# An antibody Fv against a crossover junction endodeoxyribonuclease

The starting design is an antibody Fv that sits across a largely helical face of a crossover junction endodeoxyribonuclease.

Target sequence: MKRTLCFSGLPWPGVQLSQNGRSHWAKKAALTKNARKAAAYLCRSALDGPLPVLKAGTKLNVRLIVLPPDNRRRDESNMIERCKAYYDGIADALELDDCLFHHREQIWLEPKKPGNICIEIDWEEEE

Starting design: VH: EVQLVQSGAEVKKPGESLKISCKGSGYDFTYSFIGWVRQMPGKGLEWMGIIYPSTSDIRYSPSFQGQVTISADKSITTAYLQWSSLKASDTAMYYCARFDLFTEDDQPLLWGQGTLVTVSS VL: DIVMTQTPLSSPVTLGQPASISCRSSQSLDKRFNKWFFSWLQQRPGQPPRLLIYEVSNRASGVPDRFSGSGAGTDFTLKISRVEAEDVGVYYCMQPLYRPWTFGGGTKVEIK

In silico complex, binder last:
Amino acid sequence: MKRTLCFSGLPWPGVQLSQNGRSHWAKKAALTKNARKAAAYLCRSALDGPLPVLKAGTKLNVRLIVLPPDNRRRDESNMIERCKAYYDGIADALELDDCLFHHREQIWLEPKKPGNICIEIDWEEEE
Amino acid sequence: EVQLVQSGAEVKKPGESLKISCKGSGYDFTYSFIGWVRQMPGKGLEWMGIIYPSTSDIRYSPSFQGQVTISADKSITTAYLQWSSLKASDTAMYYCARFDLFTEDDQPLLWGQGTLVTVSS
Amino acid sequence: DIVMTQTPLSSPVTLGQPASISCRSSQSLDKRFNKWFFSWLQQRPGQPPRLLIYEVSNRASGVPDRFSGSGAGTDFTLKISRVEAEDVGVYYCMQPLYRPWTFGGGTKVEIK
């Protein structure tokens, strides 16, 4: 049985701070944790009903729906990497310790400041 | 400095409408959750509802669904709580609170100063 | 919905003595995600609530180290190691997990 979950309102993945010593690593780590927490919160808030029971190694299909902040050209592979904290948050919200993400083709919308990310997730679930 | 400033105290009669405000400053209003909380005289805290301005998504407590309207205006960083017809039982202190997951500030949950609403004949 | 039950309802305490406040949730909060949002609030007389402890045990800015939070599962505790006059007020546990923000009923700390 195919289940689908969609949520939006994620901020544009942050511009990385310049890599100048330990203070920048500590700040980057905190920003990553906050992005992970936010994705977990929004994902779980979108889930109606009880938390699904998923096996370890469940394959999650993920589609990024991208509302860029401007008209700059951007690489789809780079966008996947910039959203890594969001995928970790999805795993937290679904209480998965070991899952595989399969990335579907992205959808890119007309630019609008400040930018936004919507994520669509689907998986197969046995009854 | 991050602040939530609420509109001033209100004295109203039953049946009147009212819209009170909560203006945020010093943070990104778009990515903060704004909740409204009622405190009746001498009582505890009651959640009324929450709005996420990024999506305009609103969730009401079942006790307040259909009793109030929550809204926000991102262009002036303001959230609102609104009654179409006040009752004497609406007499209470009303707080707004910001819940923010996206910043590193040391105040992920910040409270406004409160708005006292008195409804009496 | 999660129900948060606080005990005691009132905690009269002698200045300089410890105080301990319990909060029990109707559902386990063992998963890391759920704990990220468990908080304690302080409301001094005539003032709005303020954040005291977040993520179970982290003190908010400006909160003295005599306040500590702990807990797991369904049981959470706020401790004040030595109560001072400024600690008088009502303390609430809270979880803003999603649809309903849920508050405990409150515990009044007062000086004997």

All structures and binding outcomes here are computer predictions, not measurements. Residues are numbered sequentially along each chain, without an antibody numbering scheme.

Heavy-chain Phe33, Phe99 and Leu101 and light-chain Phe33 and Phe37 gather around target Tyr41. The heavy chain also covers the target loop from Ser8 to Pro11, while the light chain forms salt bridges with target Lys33, Lys37, Asp48, Asp92 and Glu95. Each variant is built from and compared with the template, the best design so far.

## Heavy-chain F102L

Heavy-chain Phe102, in CDR-H3, rests against target Pro11 and Ala38. Leucine is predicted to make little difference, so the template stays. It keeps the target Pro11 contact and trades Ala38 for packing and a backbone hydrogen bond with Asn34, which may offset the missing ring.

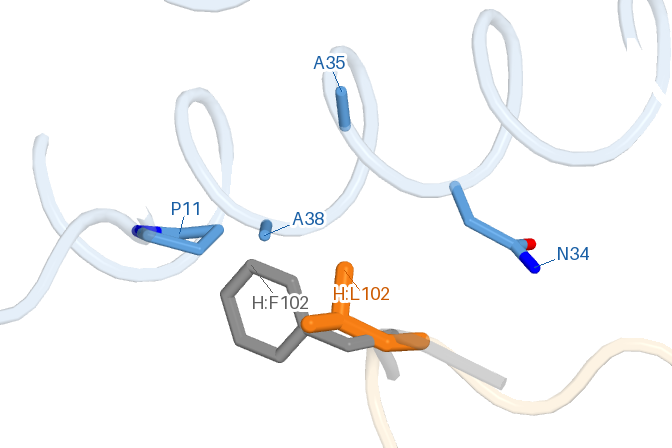
Heavy-chain F102L is shown with the old side chain gray, the new one orange, and target Pro11, Asn34 and Ala38 blue. Each close-up shows one of several predicted models, with close polar atoms joined by dashes; the description keeps to bonds found in a majority of the models.

## Heavy-chain E104P and light-chain F33L

Heavy-chain Glu104 only grazes target Lys27, Leu31 and Asn34, while light-chain Phe33, in CDR-L1, lies against target Ala40, Tyr41 and Arg44. The pair is expected to help and becomes the template.

Proline settles on target Ala30 and Leu31, and leucine exchanges target Tyr41 for Asp92 and Ala93. Proline plausibly suits its nonpolar patch better than a carboxylate does, although neither substitution is isolated.

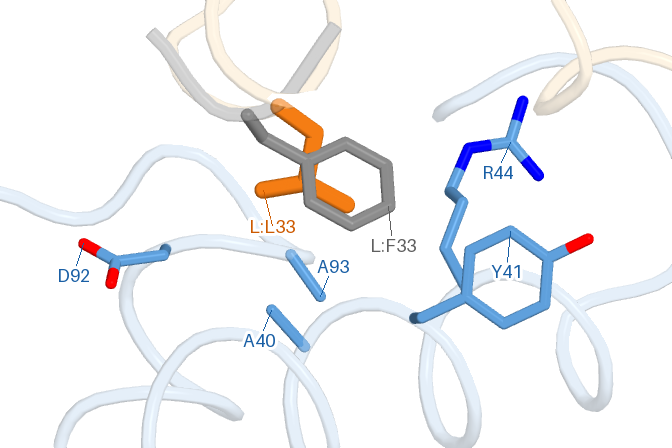
Light-chain F33L appears with target Ala40, Tyr41, Arg44, Asp92 and Ala93.

## Heavy-chain R59Q/P104Y and light-chain W36R

Heavy-chain Arg59 hydrogen-bonds to the target Ser45 backbone, and heavy-chain Pro104 covers target Ala30 and Leu31. Light-chain Trp36 spans target Arg36, Lys37, Ala40 and Asp92. The predicted effect is strongly negative, and the template stands.

The variant cannot be placed reliably, leaving no contacts to interpret. Repulsion between the new arginine and target Arg36 and Lys37 is one possibility.

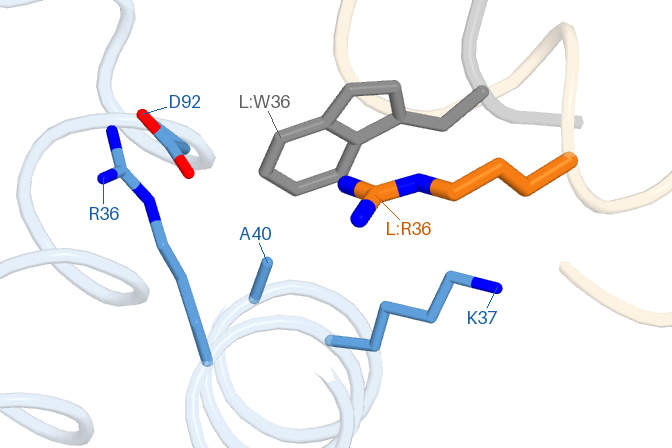
Light-chain W36R is drawn with target Arg36, Lys37, Ala40 and Asp92.

## Light-chain K31S/R32N/L33F

Light-chain Lys31 leans on target Glu95. Light-chain Arg32 pairs with target Asp92 and Asp97 but lies near the like-charged Arg36, and light-chain Leu33 touches target Ala40, Arg44, Asp92 and Ala93. Together the substitutions are expected to help, and all are carried forward.

Serine hydrogen-bonds to target Glu95, asparagine makes only faint contact, and phenylalanine regains target Tyr41. Better packing, the new bond or relief of repulsion could each help outweigh the lost salt bridges.

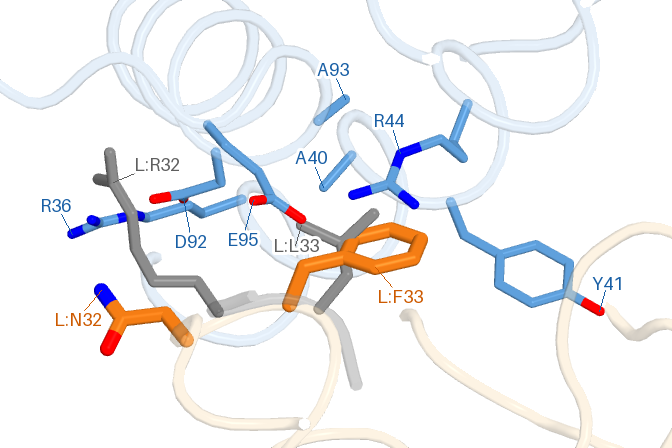
Light-chain R32N/L33F is shown near target Arg36, Tyr41, Arg44 and Asp92.

## Heavy-chain Y52I/F99I and light-chain R99N

Heavy-chain Tyr52, in CDR-H2, hydrogen-bonds to the target Gly9 backbone and touches Leu42. Heavy-chain Phe99 meets target Tyr41, and light-chain Arg99 scarcely reaches target Asp48. The predicted effect is neutral, and the template is kept.

Heavy-chain Ile52 retains only target Leu42, the other new side chains contribute little contact, and heavy-chain Ser54 loses its bond to target Gly9. New hydrogen bonds may compensate, linking light-chain Asn32 to target Asp92 and the light-chain Tyr98 backbone to target Tyr41.

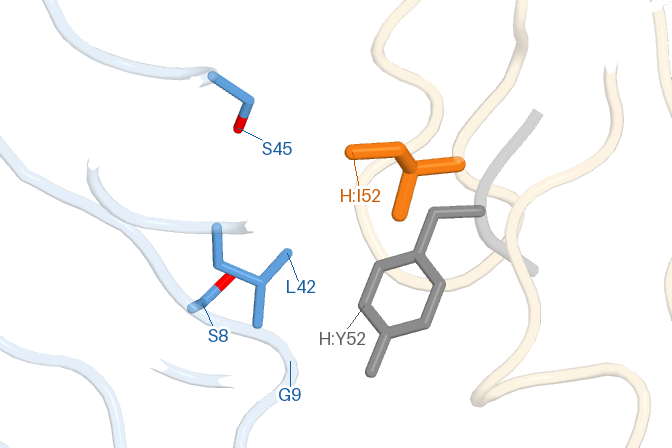
Heavy-chain Y52I appears beside target Ser8, Gly9, Leu42 and Ser45.

## Heavy-chain R59D/F99W and light-chain E55Q

Heavy-chain Arg59 bonds to the target Ser45 backbone, heavy-chain Phe99 touches target Tyr41, and light-chain Glu55, in CDR-L2, pairs with target Lys33 and Lys37. This combination is expected to hurt badly and is set aside.

Tryptophan still meets target Tyr41, but aspartate finds no stable partner and glutamine cannot keep the salt bridges. Lost charge pairing is a likely contributor, though the other substitutions may share the cost.

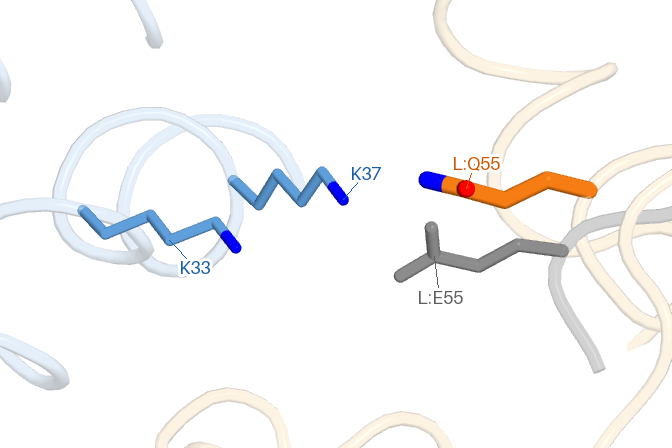
Light-chain E55Q is drawn with target Lys33 and Lys37.

## Light-chain W36D

Light-chain Trp36, in CDR-L1, lies across target Arg36, Lys37 and Asp92. Aspartate has a negative predicted effect, so tryptophan stays. Only the target Lys37 contact survives. An acid might seem suited to basic neighbours, but their long side chains also offer hydrocarbon surface, which a broad ring probably covers better.

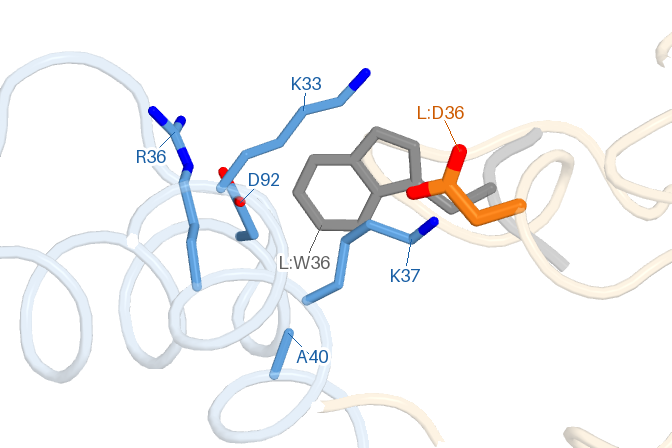
Light-chain W36D is shown among target Arg36, Lys37 and Asp92.

## Heavy-chain P104E and light-chain P96A/R99M

Heavy-chain Pro104 sits on target Ala30 and Leu31. In CDR-L3, the light-chain Pro96 backbone bonds to target Tyr41, and light-chain Arg99 brushes target Asp48. The substitutions are expected to hurt and are not kept.

Alanine preserves the backbone bond and methionine reaches target Tyr41, but glutamate merely skims target Ala30 and Asn34. Uncovering the nonpolar patch may explain part of the loss.

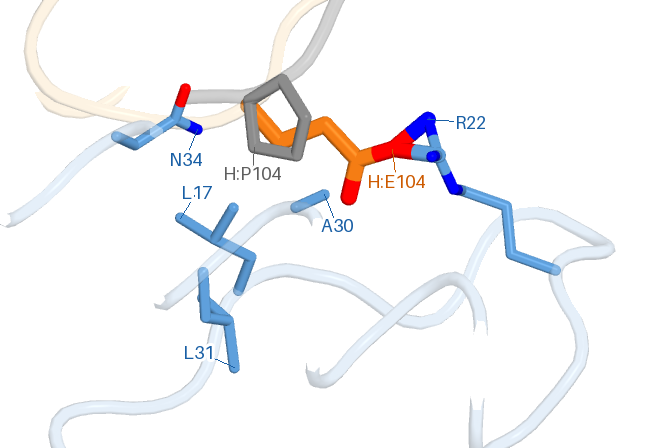
Heavy-chain P104E appears with target Ala30, Leu31 and Asn34.

## Light-chain S31Y/N32W

Light-chain Ser31 hydrogen-bonds to target Glu95, while light-chain Asn32 hardly meets target Arg36 and Asp92. With aromatics at both positions, the predicted effect is strongly negative, and the template holds.

The rings lie against target Glu95 and Asp92, but the hydrogen bond disappears and light-chain Trp36 loses target Asp92. This stretch of loop may accommodate bulky rings poorly.

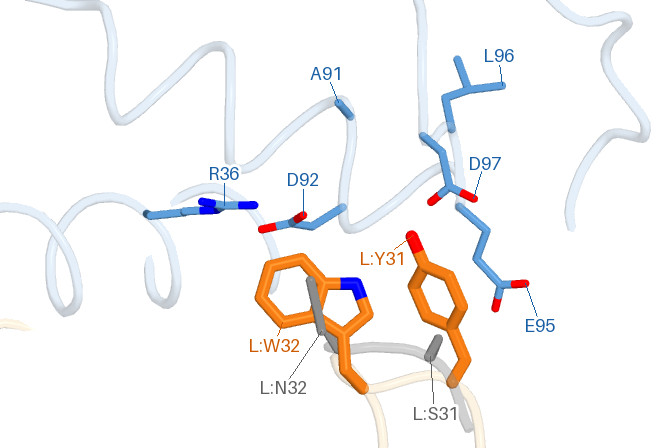
Light-chain S31Y/N32W is drawn near target Arg36, Asp92 and Glu95.

## Heavy-chain F99L

Heavy-chain Phe99, in CDR-H3, presses against target Tyr41. Leucine is expected to help, and this variant becomes the template.

Leucine maintains the packing, and the light-chain Tyr98 backbone gains a hydrogen bond to the same target tyrosine. The smaller side chain may let that ring settle between the antibody chains. The same bond appears in the earlier variant containing heavy-chain F99I.

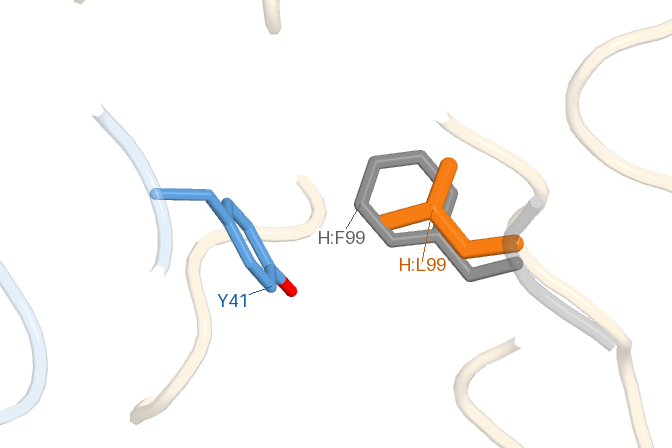
Heavy-chain F99L is shown beside target Tyr41.

## Heavy-chain Y52L/L101W/F102Q

Heavy-chain Tyr52 contacts target Gly9 and Leu42, heavy-chain Leu101 meets target Ala38 and Tyr41, and heavy-chain Phe102 covers target Pro11, Gln16 and Ala38. A large negative effect is predicted, so none is retained.

Tryptophan reaches target Asn34, Lys37 and Tyr41, but leucine makes little contact and glutamine keeps only target Pro11. Losing the cover over target Ala38 and the hydrogen bonds to Gly9 plausibly outweighs the added packing.

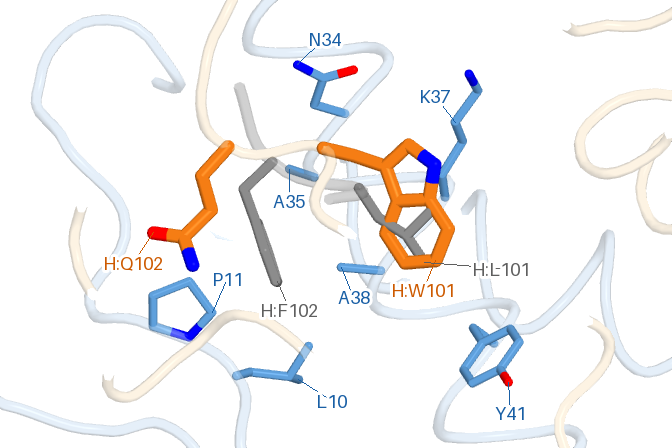
Heavy-chain L101W/F102Q appears with target Pro11, Asn34, Lys37, Ala38 and Tyr41.

## Heavy-chain L101W and light-chain F33L

Heavy-chain Leu101 touches target Ala38 and Tyr41, and light-chain Phe33 touches target Ala40, Tyr41 and Arg44. Changing both is expected to hurt, leaving the template as it is.

Tryptophan adds target Lys37, whereas leucine gives up target Tyr41. Either crowding or the lost aromatic contact could be responsible. The earlier gain with light-chain F33L may therefore have come from its accompanying substitution.

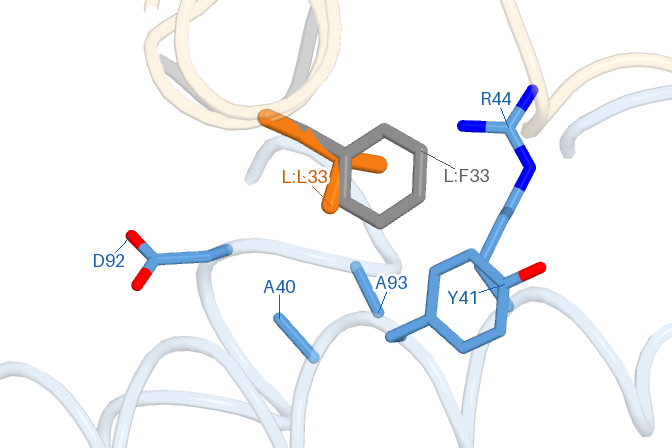
Light-chain F33L is drawn beside target Ala40, Tyr41 and Arg44.

## Heavy-chain Y31H/L101H and light-chain S31G

Heavy-chain Tyr31 rests on target Pro11, heavy-chain Leu101 meets target Ala38 and Tyr41, and light-chain Ser31 bonds to target Glu95. The predicted effect is sharply negative, and the variant is dropped.

The histidines keep target Pro11 and Ala38, but glycine has no lasting contact. Target Tyr41 loses both heavy-chain residue 101 and light-chain Tyr98, suggesting that a looser enclosure is part of the problem.

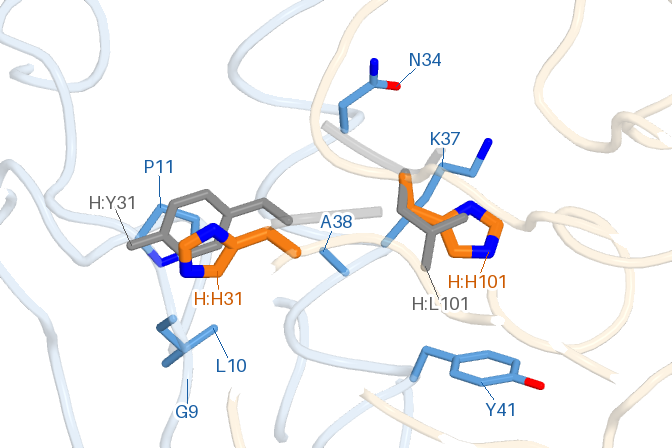
Heavy-chain Y31H/L101H is shown with target Pro11, Ala38 and Tyr41.

## Heavy-chain F102I and light-chain R99M

Heavy-chain Phe102 covers target Pro11, Gln16 and Ala38, and in this template light-chain Arg99 forms a salt bridge with target Asp48. The pair is expected to hurt and is not adopted.

Isoleucine packs only against target Pro11. Methionine meets target Tyr41, which light-chain Tyr98 now leaves. Reduced packing, the missing salt bridge and this rearrangement are all possible causes.

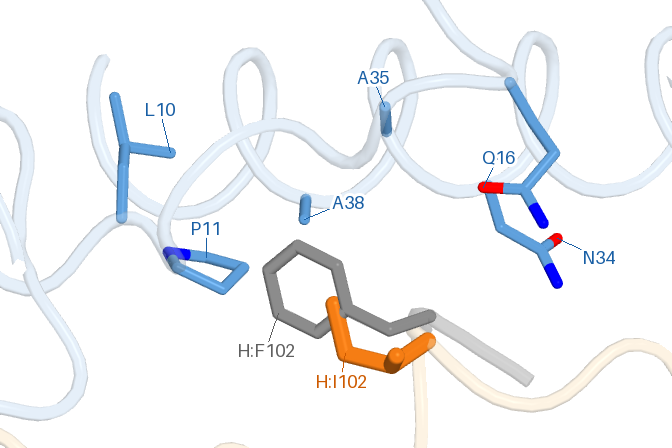
Heavy-chain F102I appears among target Pro11, Gln16, Asn34 and Ala38.

## Heavy-chain P104E and light-chain R99M

Heavy-chain Pro104 lies on target Ala30 and Leu31, while light-chain Arg99 pairs with target Asp48. Their replacement has a negative predicted effect, so both stay.

Glutamate retains only target Ala30, and methionine again contacts target Tyr41 as light-chain Tyr98 withdraws. The recurring shift suggests that methionine disturbs CDR-L3, although its cost cannot be separated from that of removing proline.

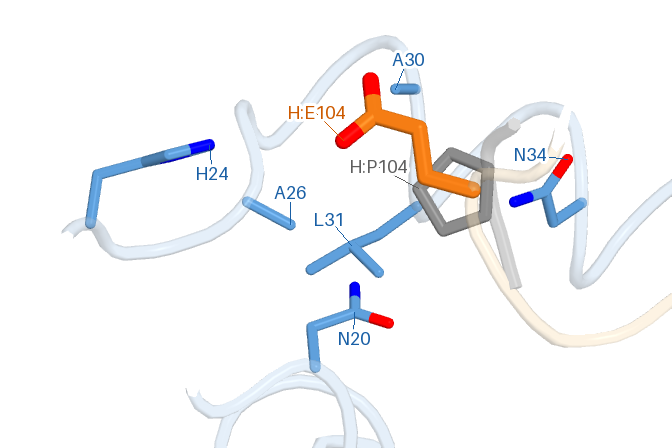
Heavy-chain P104E is drawn near target Ala30, Leu31 and Asn34.

## Heavy-chain F33S

Heavy-chain Phe33, in CDR-H1, lies against target Tyr41 and Leu42. Serine is expected to hurt severely and is rejected. It scarcely reaches target Tyr41, and heavy-chain Tyr52 and Ser54 lose their bonds to target Gly9. The ring probably both buries nonpolar surface and supports neighbouring CDR-H2.

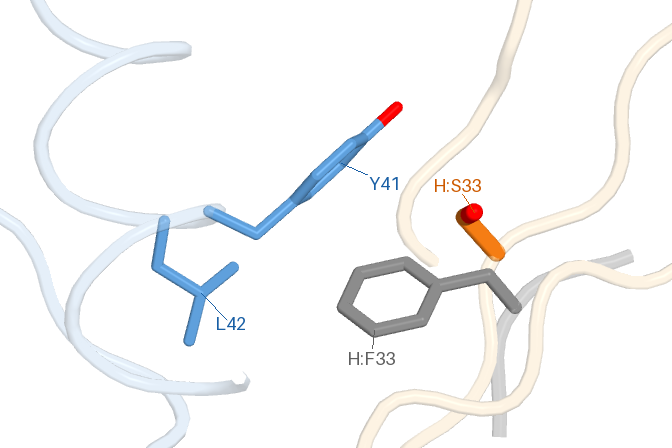
Heavy-chain F33S is shown with target Tyr41 and Leu42.

## Light-chain W36D with heavy-chain Leu99 in place

Light-chain Trp36 still spans target Arg36, Lys37 and Asp92. On this template the predicted effect of aspartate is strongly negative, and tryptophan is retained. Aspartate again touches only target Lys37, but light-chain Tyr98 also shifts from target Tyr41 and Ser45 to Arg44, which may explain the larger penalty.

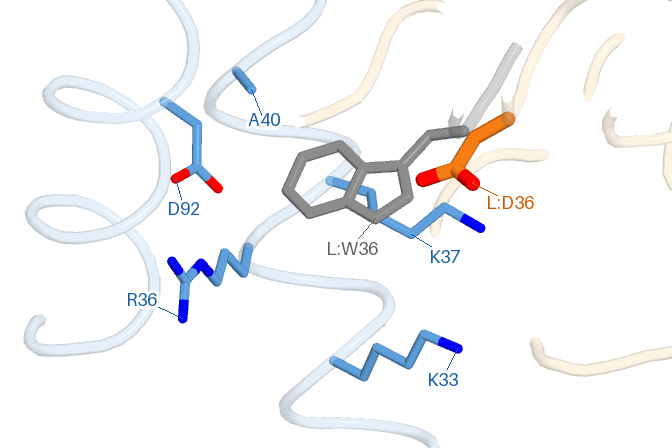
Light-chain W36D appears beside target Arg36, Lys37 and Asp92.

## What the target wants from a binder

The best design combines heavy-chain F99L/E104P with light-chain K31S/R32N. Its predicted binding is far better than that of the start, and its modelled interface carries moderate confidence.

Final design: VH: EVQLVQSGAEVKKPGESLKISCKGSGYDFTYSFIGWVRQMPGKGLEWMGIIYPSTSDIRYSPSFQGQVTISADKSITTAYLQWSSLKASDTAMYYCARLDLFTPDDQPLLWGQGTLVTVSS VL: DIVMTQTPLSSPVTLGQPASISCRSSQSLDSNFNKWFFSWLQQRPGQPPRLLIYEVSNRASGVPDRFSGSGAGTDFTLKISRVEAEDVGVYYCMQPLYRPWTFGGGTKVEIK

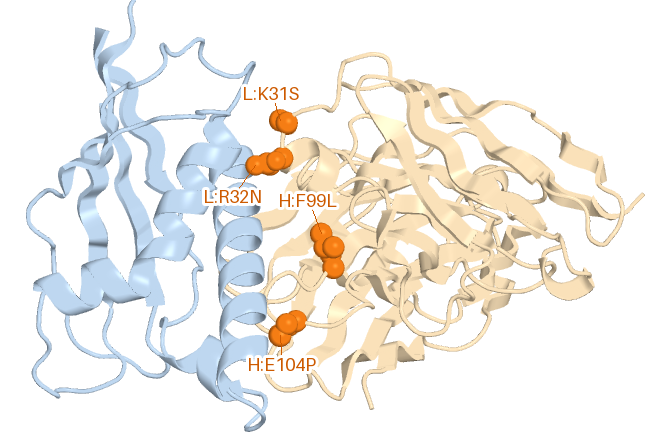
The final complex shows the target in pale blue and the binder in pale orange, with side chains that differ from the start as orange spheres.

The predictions favor a fitted hydrophobic enclosure for target Tyr41, supported by CDR-L3 backbone hydrogen bonds. Single substitutions give the clearest evidence: heavy-chain position 33 prefers phenylalanine to serine, and heavy-chain position 99 prefers leucine to phenylalanine. Beside that enclosure, light-chain position 36 favors a broad tryptophan ring over target Arg36 and Lys37, while heavy-chain position 102 accepts phenylalanine or leucine against target Pro11.

Combined substitutions give more tentative support to heavy-chain Leu101 and light-chain Phe33 around target Tyr41, and to heavy-chain Pro104 on target Ala30 and Leu31. They also favor small polar residues at light-chain positions 31 and 32, and an acid at light-chain position 55 facing target Lys33 and Lys37. The changes to avoid, by these predictions, are charge in place of light-chain Trp36, a small polar residue in place of heavy-chain Phe33 and, less certainly, tryptophan at heavy-chain position 99 or 101, bulky rings at light-chain positions 31 and 32, and methionine at light-chain position 99.